The starting design was an 80-residue minibinder against a protease complex subunit PrcB family protein from Nevskiaceae.

Target: MKFWSSALLAMLLSGCASDLGWSLMFASEKKVEVRELARANVCGTQQELSAVSLFADAAEVERWQQSRGLHLIDTGAMPAGPYALVEMGLRPSSGYGVVISRKAGIRKDMLVLSSTYFSPAEGSTQAQVETSPCVLMALPPDFYRAVVVMNQSGVVQASTLNKE

Starting design: MKISDINLDDLSIRDSIVRYLGSNFPDLSEGSILAIVEQIIARRGGVSSEKIRAALEKVTENPEDYDEAEAASALYKALQ

Folding the sequences together gives this model.
Amino acid sequence: MKFWSSALLAMLLSGCASDLGWSLMFASEKKVEVRELARANVCGTQQELSAVSLFADAAEVERWQQSRGLHLIDTGAMPAGPYALVEMGLRPSSGYGVVISRKAGIRKDMLVLSSTYFSPAEGSTQAQVETSPCVLMALPPDFYRAVVVMNQSGVVQASTLNKE
Amino acid sequence: MKISDINLDDLSIRDSIVRYLGSNFPDLSEGSILAIVEQIIARRGGVSSEKIRAALEKVTENPEDYDEAEAASALYKALQ
């Protein structure tokens, strides 16, 4: 049995509500909520890898969207930060996207965003135009040292350190 | 709204699915619903209307069991 994360996770999450189960899952998870503020299918990146960026305030979001030639959101009307931008990366067609759950968790000082990444089905009809989907999220004011974007299969798609 | 109210052959199919998912998932964000619907629309050339209807019906049987990412994942898997 190799590093089969499903089997290891199932062993730790078998429904035993005990301190031992808690200690084996690292630190306790604090449940928090995040909120989608804006999204677009073309976000001006040439990077193919998925990325997550953190912004401390609305001025950083404004600088970012100007640098991409975007008007994704009216930054004067946003709720207070901080914020995360999840970028899928450069894609060759339509039909790609990412959905982020409003339910997130903090464990070991990492904010874990739950997501689903999707791609077009083989043989489907897609516009043959480059896309780069992104989603801007409002984050909780809690303390965390990193943000991790994890897909439904438990695979990390992107991560970044919180530099402040 | 019931799955039988959706006309999958209609030119306004996108709006019909948006209304269907929005009514069955009142707690999901609008942006996520729209992204999920675009995923479904992207599948139309590759799957039958009956398969799309079945997938929509399946995830809406127990809508309280799904957050945004889970609903997207379930529909993505059902329409592969």
């Amino acid at each position: 049995m190799k590093f089969w994360s499903s089997a290891l996770l199932a062993m730790l999450l078998s429904g035993c509500a005990s301190d031992l189960g808690w200690s084996l899952m690292f630190a306790s998870e604090k449940k928090v909520e995040v909120r989608e503020l804006a999204r677009a299918n073309v976000c001006g990146t040439q990077q193919e890898l998925s990325a997550v960026s953190l912004f401390a305030d609305a001025a950083e979001v404004e600088r970012w969207q100007q640098s991409r030639g975007l008007h994704l959101i009216d930054t004067g009307a946003m709720p207070a930060g901080p914020y995360a931008l999840v970028e899928m990366g450069l894609r060759p067609s339509s039909g790609y996207g990412v959905v982020i759950s409003r339910k997130a968790g903090i464990r070991k000082d990492m904010l874990v965003l739950s997501s689903t990444y999707f791609s077009p089905a083989e043989g489907s009809t897609q516009a043959q135009v480059e896309t780069s989907p992104c989603v801007l999220m409002a984050l909780p004011p809690d303390f965390y040292r990193a943000v991790v974007v994890m897909n439904q299969s438990g695979v990390v798609q992107a991560s970044t350190l919180n530099k402040e | 709204m019931k799955i039988s109210d959706i006309n999958l052959d209609d030119l306004s199919i996108r709006d019909s699915i948006v209304r269907y998912l929005g009514s069955n998932f009142p707690d999901l964000s609008e942006g996520s619903i729209l992204a999920i619907v675009e995923q479904i629309i992207a599948r139309r050339g590759g799957v039958s209307s009956e398969k799309i209807r079945a997938a929509l019906e399946k995830v809406t049987e127990n809508p309280e069991d799904y957050d945004e990412a889970e609903a997207a994942s379930a529909l993505y898997k059902a329409l592969q």

The binder sat mainly on helices 2 and 4. Helix 2 ran from the target's Glu36 and Arg39, past Phe118, to the loop spanning Ser119 to Gln126. Helix 4 lay across the target strands bearing Val99 and Thr116, while the binder's Asp67 and Glu68 met the target's Ser101 and Arg102. Every structure and outcome here came from computation, and none was measured in an assay.

## Mutant 1: E68N

E68N sharply lowered predicted affinity. The binder's Glu68, in helix 4, had packed against the target's Arg102, formed a salt bridge with it and hydrogen-bonded to its backbone. The shorter, neutral asparagine gave no reliable docking, so this particular parent sequence may have depended on the charge pair.

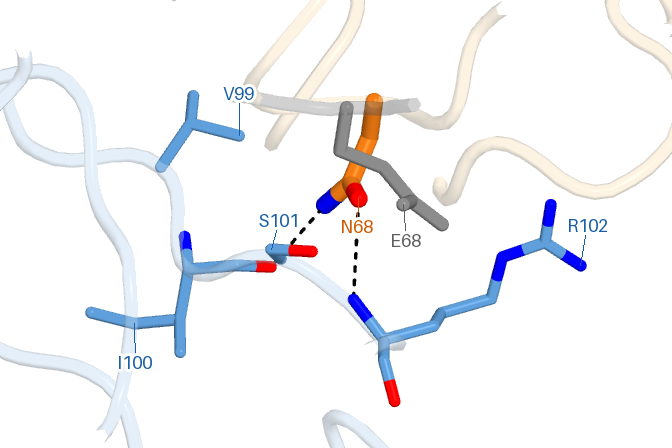
E68N beside the target's Val99 to Arg102, with the old side chain gray, the new one orange and target residues blue. In every panel, a dashed line is a polar contact in that particular model; a bond that most other predictions lack is treated as absent in the text.

## Mutant 2: L28E

With L28E, predicted affinity was far lower. The binder's loop residue Leu28 had only grazed the target's Arg102, yet the mutant could not be placed with confidence. So light a contact hardly explains the loss; perhaps the leucine supported the binder's own fold.

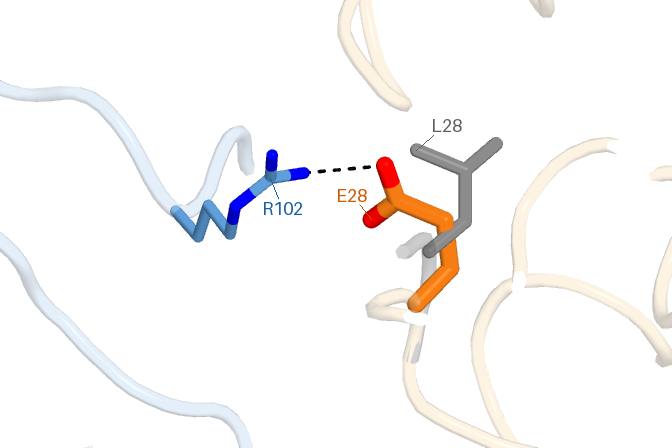
L28E near the target's Arg102.

## Mutant 3: A42G

A42G raised predicted affinity and was carried into the parent sequence. Ala42, in binder helix 2, had hydrogen-bonded through its backbone to the target's Gln126, whereas glycine merely brushed Ser124 and Gln126. The contacts do not account for the gain, though removing a methyl group may have eased the fit against this loop.

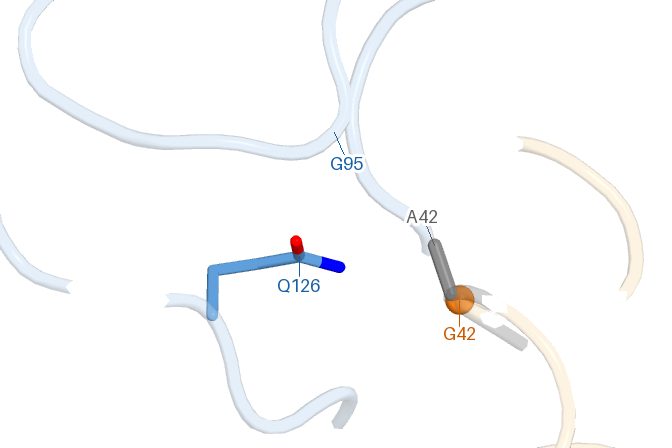
A42G with the target's Gly95 and Gln126.

## Mutant 4: E68R

Predicted affinity fell steeply with E68R. The binder's Glu68 had rested on the target's Arg102 and bonded to its backbone, but arginine left no credible model of the complex. A long, positive side chain was probably unwelcome beside another arginine.

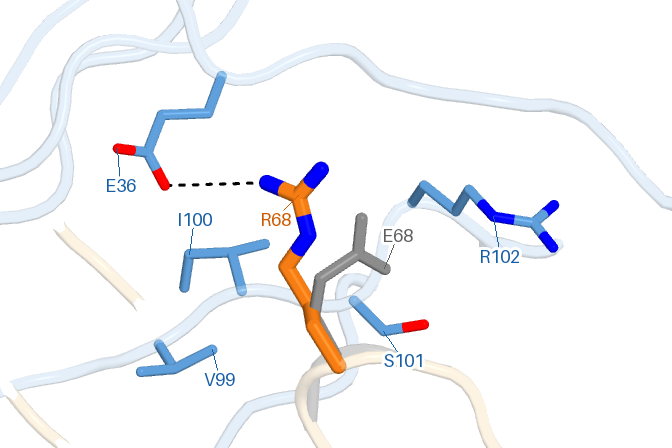
E68R with the target's Glu36 and Val99 to Arg102.

## Mutant 5: I36M+R43Q+A72L

I36M+R43Q+A72L gave much lower predicted affinity. In the binder, Ile36 had skimmed the target's Val99, Arg43 had engaged the Ser119 backbone and Ala121, and Ala72 had packed on Val99 and Thr116. No dependable pose remained. Leucine could have crowded the alanine's site, but no edit was tested alone.

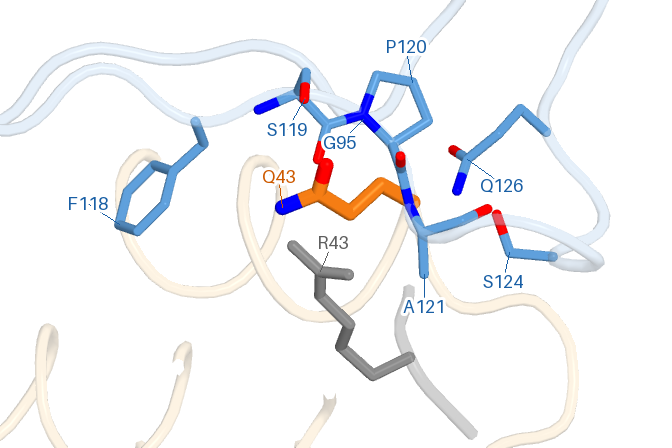
R43Q, with the mutant laid onto the earlier design's pose, near the target's Phe118 to Ala121 and Gln126.

## Mutant 6: Y76L

Y76L lowered predicted affinity. Tyr76, in binder helix 4, had packed on the target's Phe118 and hydrogen-bonded to both the side chain and backbone of Ser119. Leucine only grazed Thr116 and Phe118, and the binder's Ala72 and Ser73 lost some packing too. The site apparently suited a ring long enough to bring a hydroxyl to Ser119.

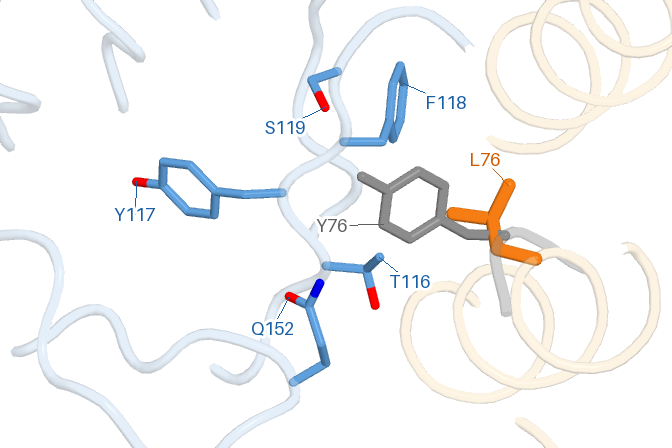
Y76L facing the target's Thr116 to Ser119 and Gln152.

## Mutant 7: D67L

For D67L, the drop in predicted affinity was large. The binder's Asp67, in the loop before helix 4, had touched and hydrogen-bonded to the target's Ser101. Leucine cannot make that side-chain bond, which may be why the mutant found no convincing placement.

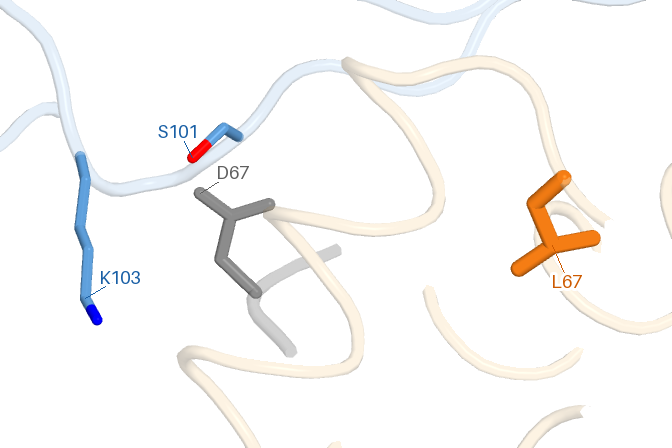
D67L, with the mutant laid onto the earlier design's pose, beside the target's Ser101 and Lys103.

## Mutant 8: Q39L

Predicted affinity was higher with Q39L, which joined A42G in the parent sequence. Both side chains packed from binder helix 2 onto the target's Phe118, but nonpolar leucine was plausibly a better partner for the ring than a polar amide. Elsewhere, the binder's Ser73 gained a backbone hydrogen bond to the target's Thr116, while its Ser32 lost a bond to the target's Glu36.

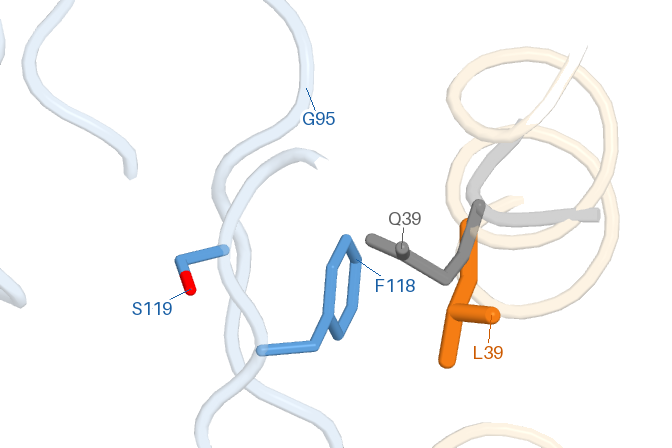
Q39L with the target's Gly95, Phe118 and Ser119.

## Mutant 9: E68D

E68D left predicted affinity essentially unchanged, and the parent sequence stayed. The shorter acid kept the salt bridge to the target's Arg102 but gave up the packing and backbone hydrogen bond there. New contacts from the binder's Ala35 and Glu38 to the target's Phe118 and Gly95, respectively, may have offset those losses.

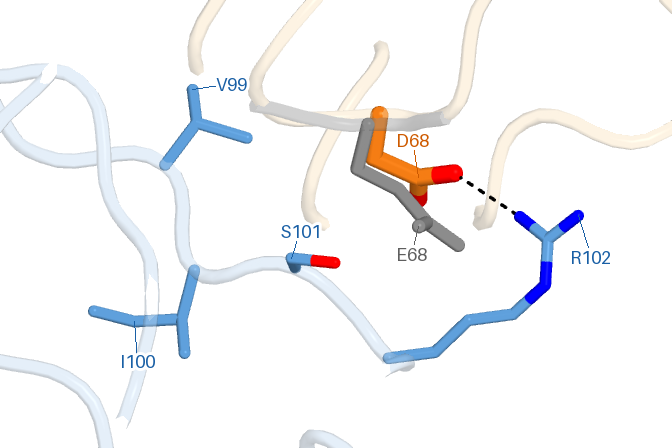
E68D beside the target's Val99 to Arg102.

## Mutant 10: I36M+D67G+S73V

Predicted affinity was much lower for I36M+D67G+S73V. The binder's Met36 and Gly67 made no lasting contact, forfeiting a light touch on the target's Val99 and the bond to Ser101. Val73 only brushed the target's Thr116, where serine had bonded and packed, also reaching Gln152. The binder's Asp27 and Glu68 lost their bonds to the target's Arg102 as well. This polar patch seemed to have loosened, though no single edit could be blamed.

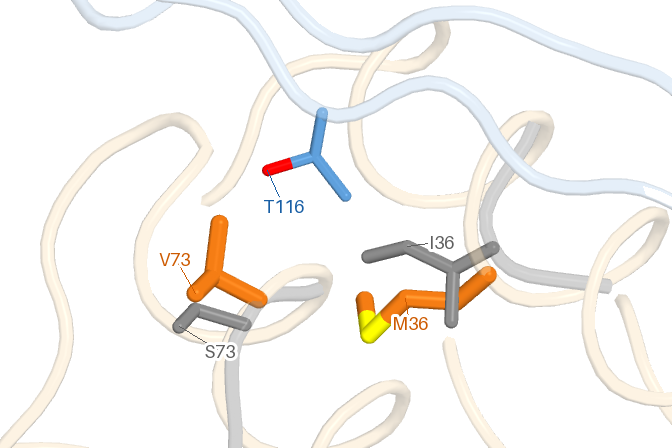
S73V and I36M, with the old binder laid onto the new pose, and the target's Thr116.

## Mutant 11: A35F+L39E+E68Y

A35F+L39E+E68Y cut predicted affinity heavily. The binder's Ala35 had sat lightly among the target's Arg39, Val98, Val99 and Phe118, while Leu39 covered Phe118 and Glu68 paired with Arg102. The mutant had no trustworthy docking. Added bulk, a charge against the target's ring and a lost salt bridge could each have contributed.

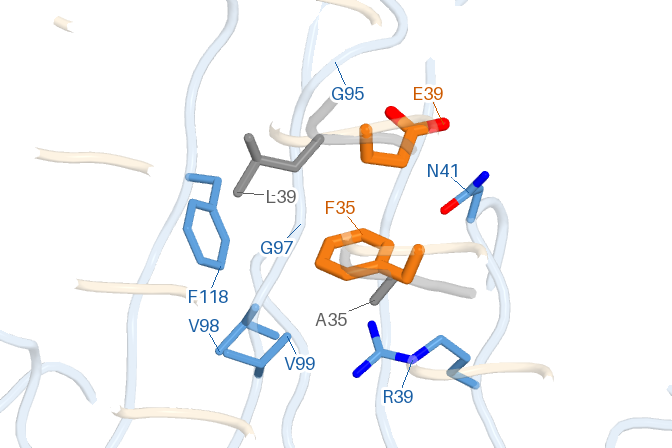
A35F and L39E near the target's Arg39, Val98, Val99 and Phe118.

## Mutant 12: G46N

G46N made no real difference to predicted affinity and was not kept. The binder's Gly46, in the loop after helix 2, had skimmed the target's Glu122 to Ser124. Asparagine packed on Ala121 and bonded to the Glu122 backbone, but the binder's Gly42 lost a backbone bond to the target's Gln126, suggesting an even trade.

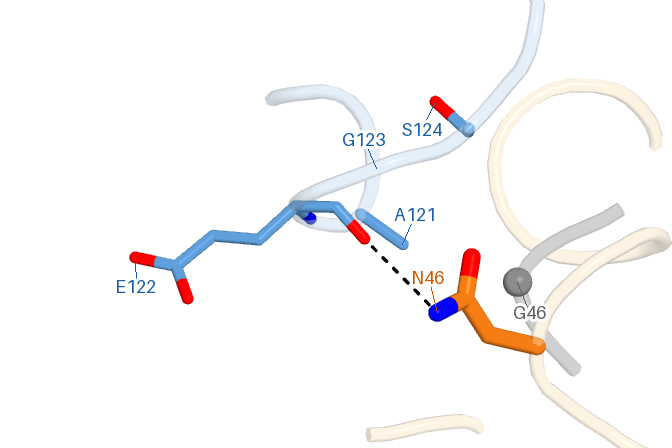
G46N against the target's Ala121 to Ser124.

## Mutant 13: S32T

Predicted affinity stayed about level with S32T, so the parent sequence was retained. Like serine, threonine in binder helix 2 only grazed the target's Glu36, Arg39 and Val99. This peripheral position seemed to have room for a methyl group but little use for it.

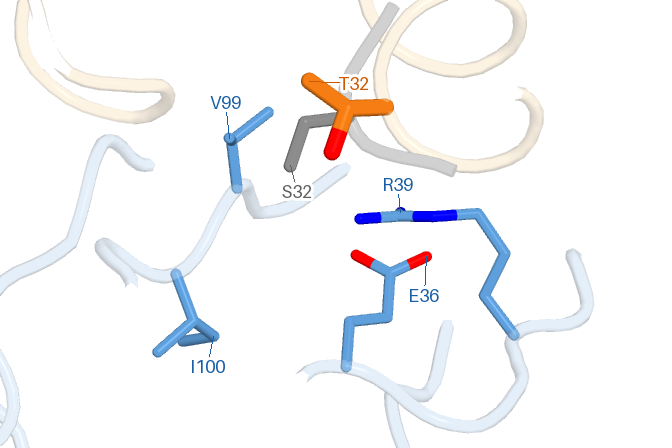
S32T near the target's Glu36, Arg39, Val99 and Ile100.

## Mutant 14: R43H+G46A+E68N

R43H+G46A+E68N had higher predicted affinity and became the parent sequence. The binder's His43 kept packing on the target's Ala121 but lost arginine's bond to the Ser119 backbone, and Ala46 settled on Ser124. Asn68 gave up the salt bridge, instead packing on the target's Val99 and Ser101 and bonding to the backbones of Ile100 and Arg102. The binder's Ala35 and Glu38 also engaged the target's Phe118 and Gly95, respectively.

An amide suits exposed backbone because it can both donate and accept hydrogen bonds. Yet E68N alone had fared badly in the starting design, so its effect apparently depended on the surrounding sequence, and the gain belonged to the edits as a group.

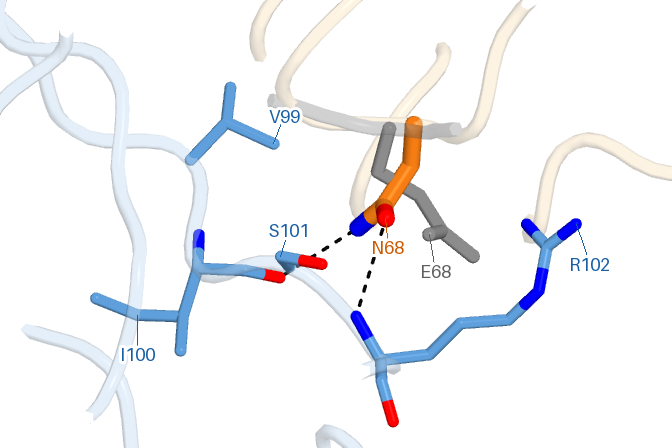
E68N with the target's Val99, Ile100, Ser101 and Arg102.

## Mutant 15: A35P+L39R+A69G

With A35P+L39R+A69G, predicted affinity dropped a long way. The binder's Ala35 and Leu39 had packed on the target's Phe118, and Ala69 had rested on Ser101 and Ser115 while bonding through its backbone to Thr116. The mutant's placement was unreliable. Proline and glycine tend to weaken helices, and arginine put charge in a nonpolar contact, but these effects could not be separated.

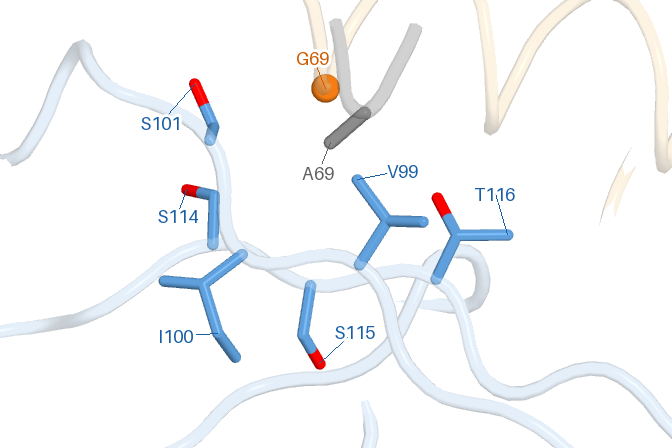
A69G among the target's Val99 to Ser101 and Ser114 to Thr116.

## Mutant 16: A35E

A35E brought far lower predicted affinity. Where the binder's alanine had packed on the target's Phe118, glutamate lay against the target's Arg39, and the pose shifted. The binder's Gly31 lost its backbone bond to that arginine, and its Glu38 left the target's Gly95. The larger, charged side chain probably could not fit the original site.

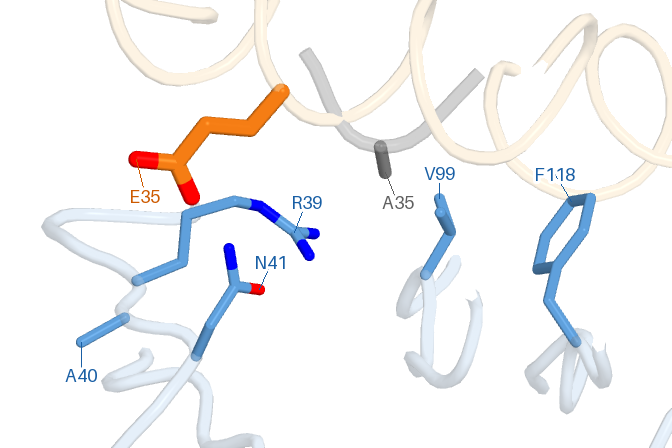
A35E with the target's Arg39 to Asn41, Val99 and Phe118.

## Mutant 17: A35F

Predicted affinity was also far lower for A35F. In place of the binder alanine's contact with the target's Phe118, there was no well-defined complex. Since both a charged and a nonpolar replacement fared badly, size was the likely constraint.

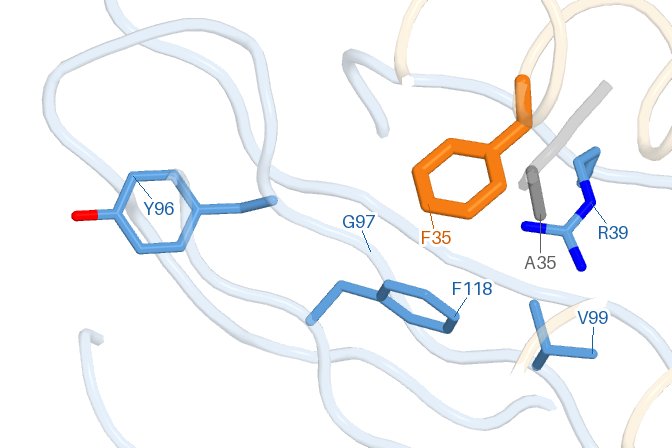
A35F near the target's Arg39, Tyr96, Gly97, Val99 and Phe118.

## Mutant 18: L39F

L39F reduced predicted affinity greatly. The binder's Leu39 had packed on the target's Phe118, but phenylalanine yielded no secure docking. Although aromatic rings often pair well, this one was presumably too broad or rigid for the space.

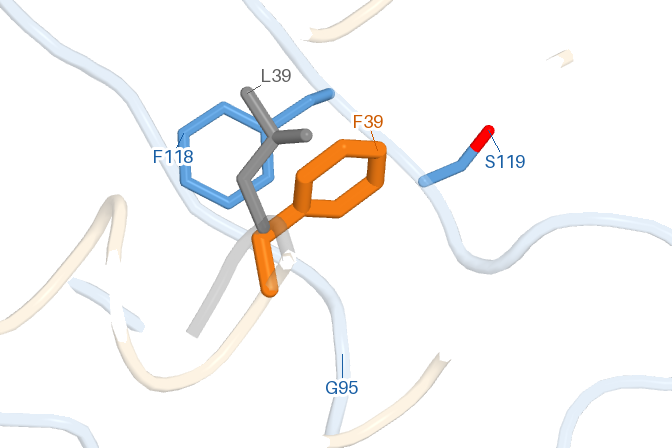
L39F beside the target's Gly95, Phe118 and Ser119.

## The final design

The best design overall was mutant 14, carrying Q39L+A42G+R43H+G46A+E68N. Its interface was confidently modelled, and its predicted affinity was far higher than the starting design's.

Final design: MKISDINLDDLSIRDSIVRYLGSNFPDLSEGSILAIVELIIGHRGAVSSEKIRAALEKVTENPEDYDNAEAASALYKALQ

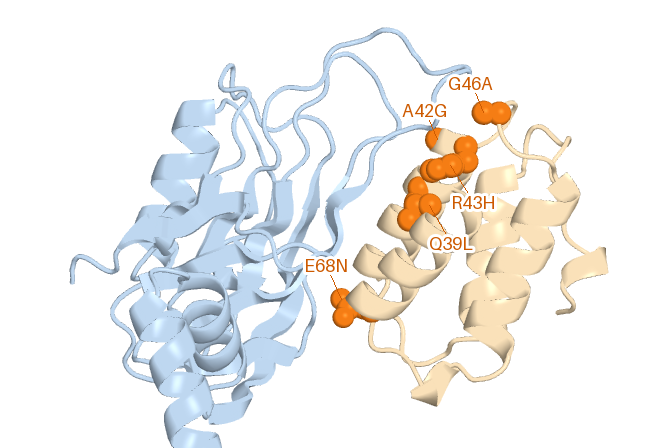
The whole final complex, with the target pale blue, the binder pale orange and side chains that differ from the start as orange spheres.

## What this target wants

The predictions favored close nonpolar packing around the target's Phe118: a small alanine at binder position 35, leucine at 39, and tyrosine at 76, which also bonded to the target's Ser119. Against the following target loop they favored glycine at binder position 42, while His43 and Ala46 were supported only as part of a combination.

Along the target's Val99 to Arg102, the predictions favored a hydrogen-bonding aspartate at binder position 67 and an acid at 68, or asparagine there in the final sequence's context. The binder's Ala69, Ala72 and Ser73 packed on the target strands around Thr116, although none was tested alone. Positions 32 and 46 tolerated modest changes.

The predictions argued against bulk or negative charge at binder position 35, phenylalanine at 39, arginine at 68, leucine at 67 or 76, and glutamate in place of Leu28.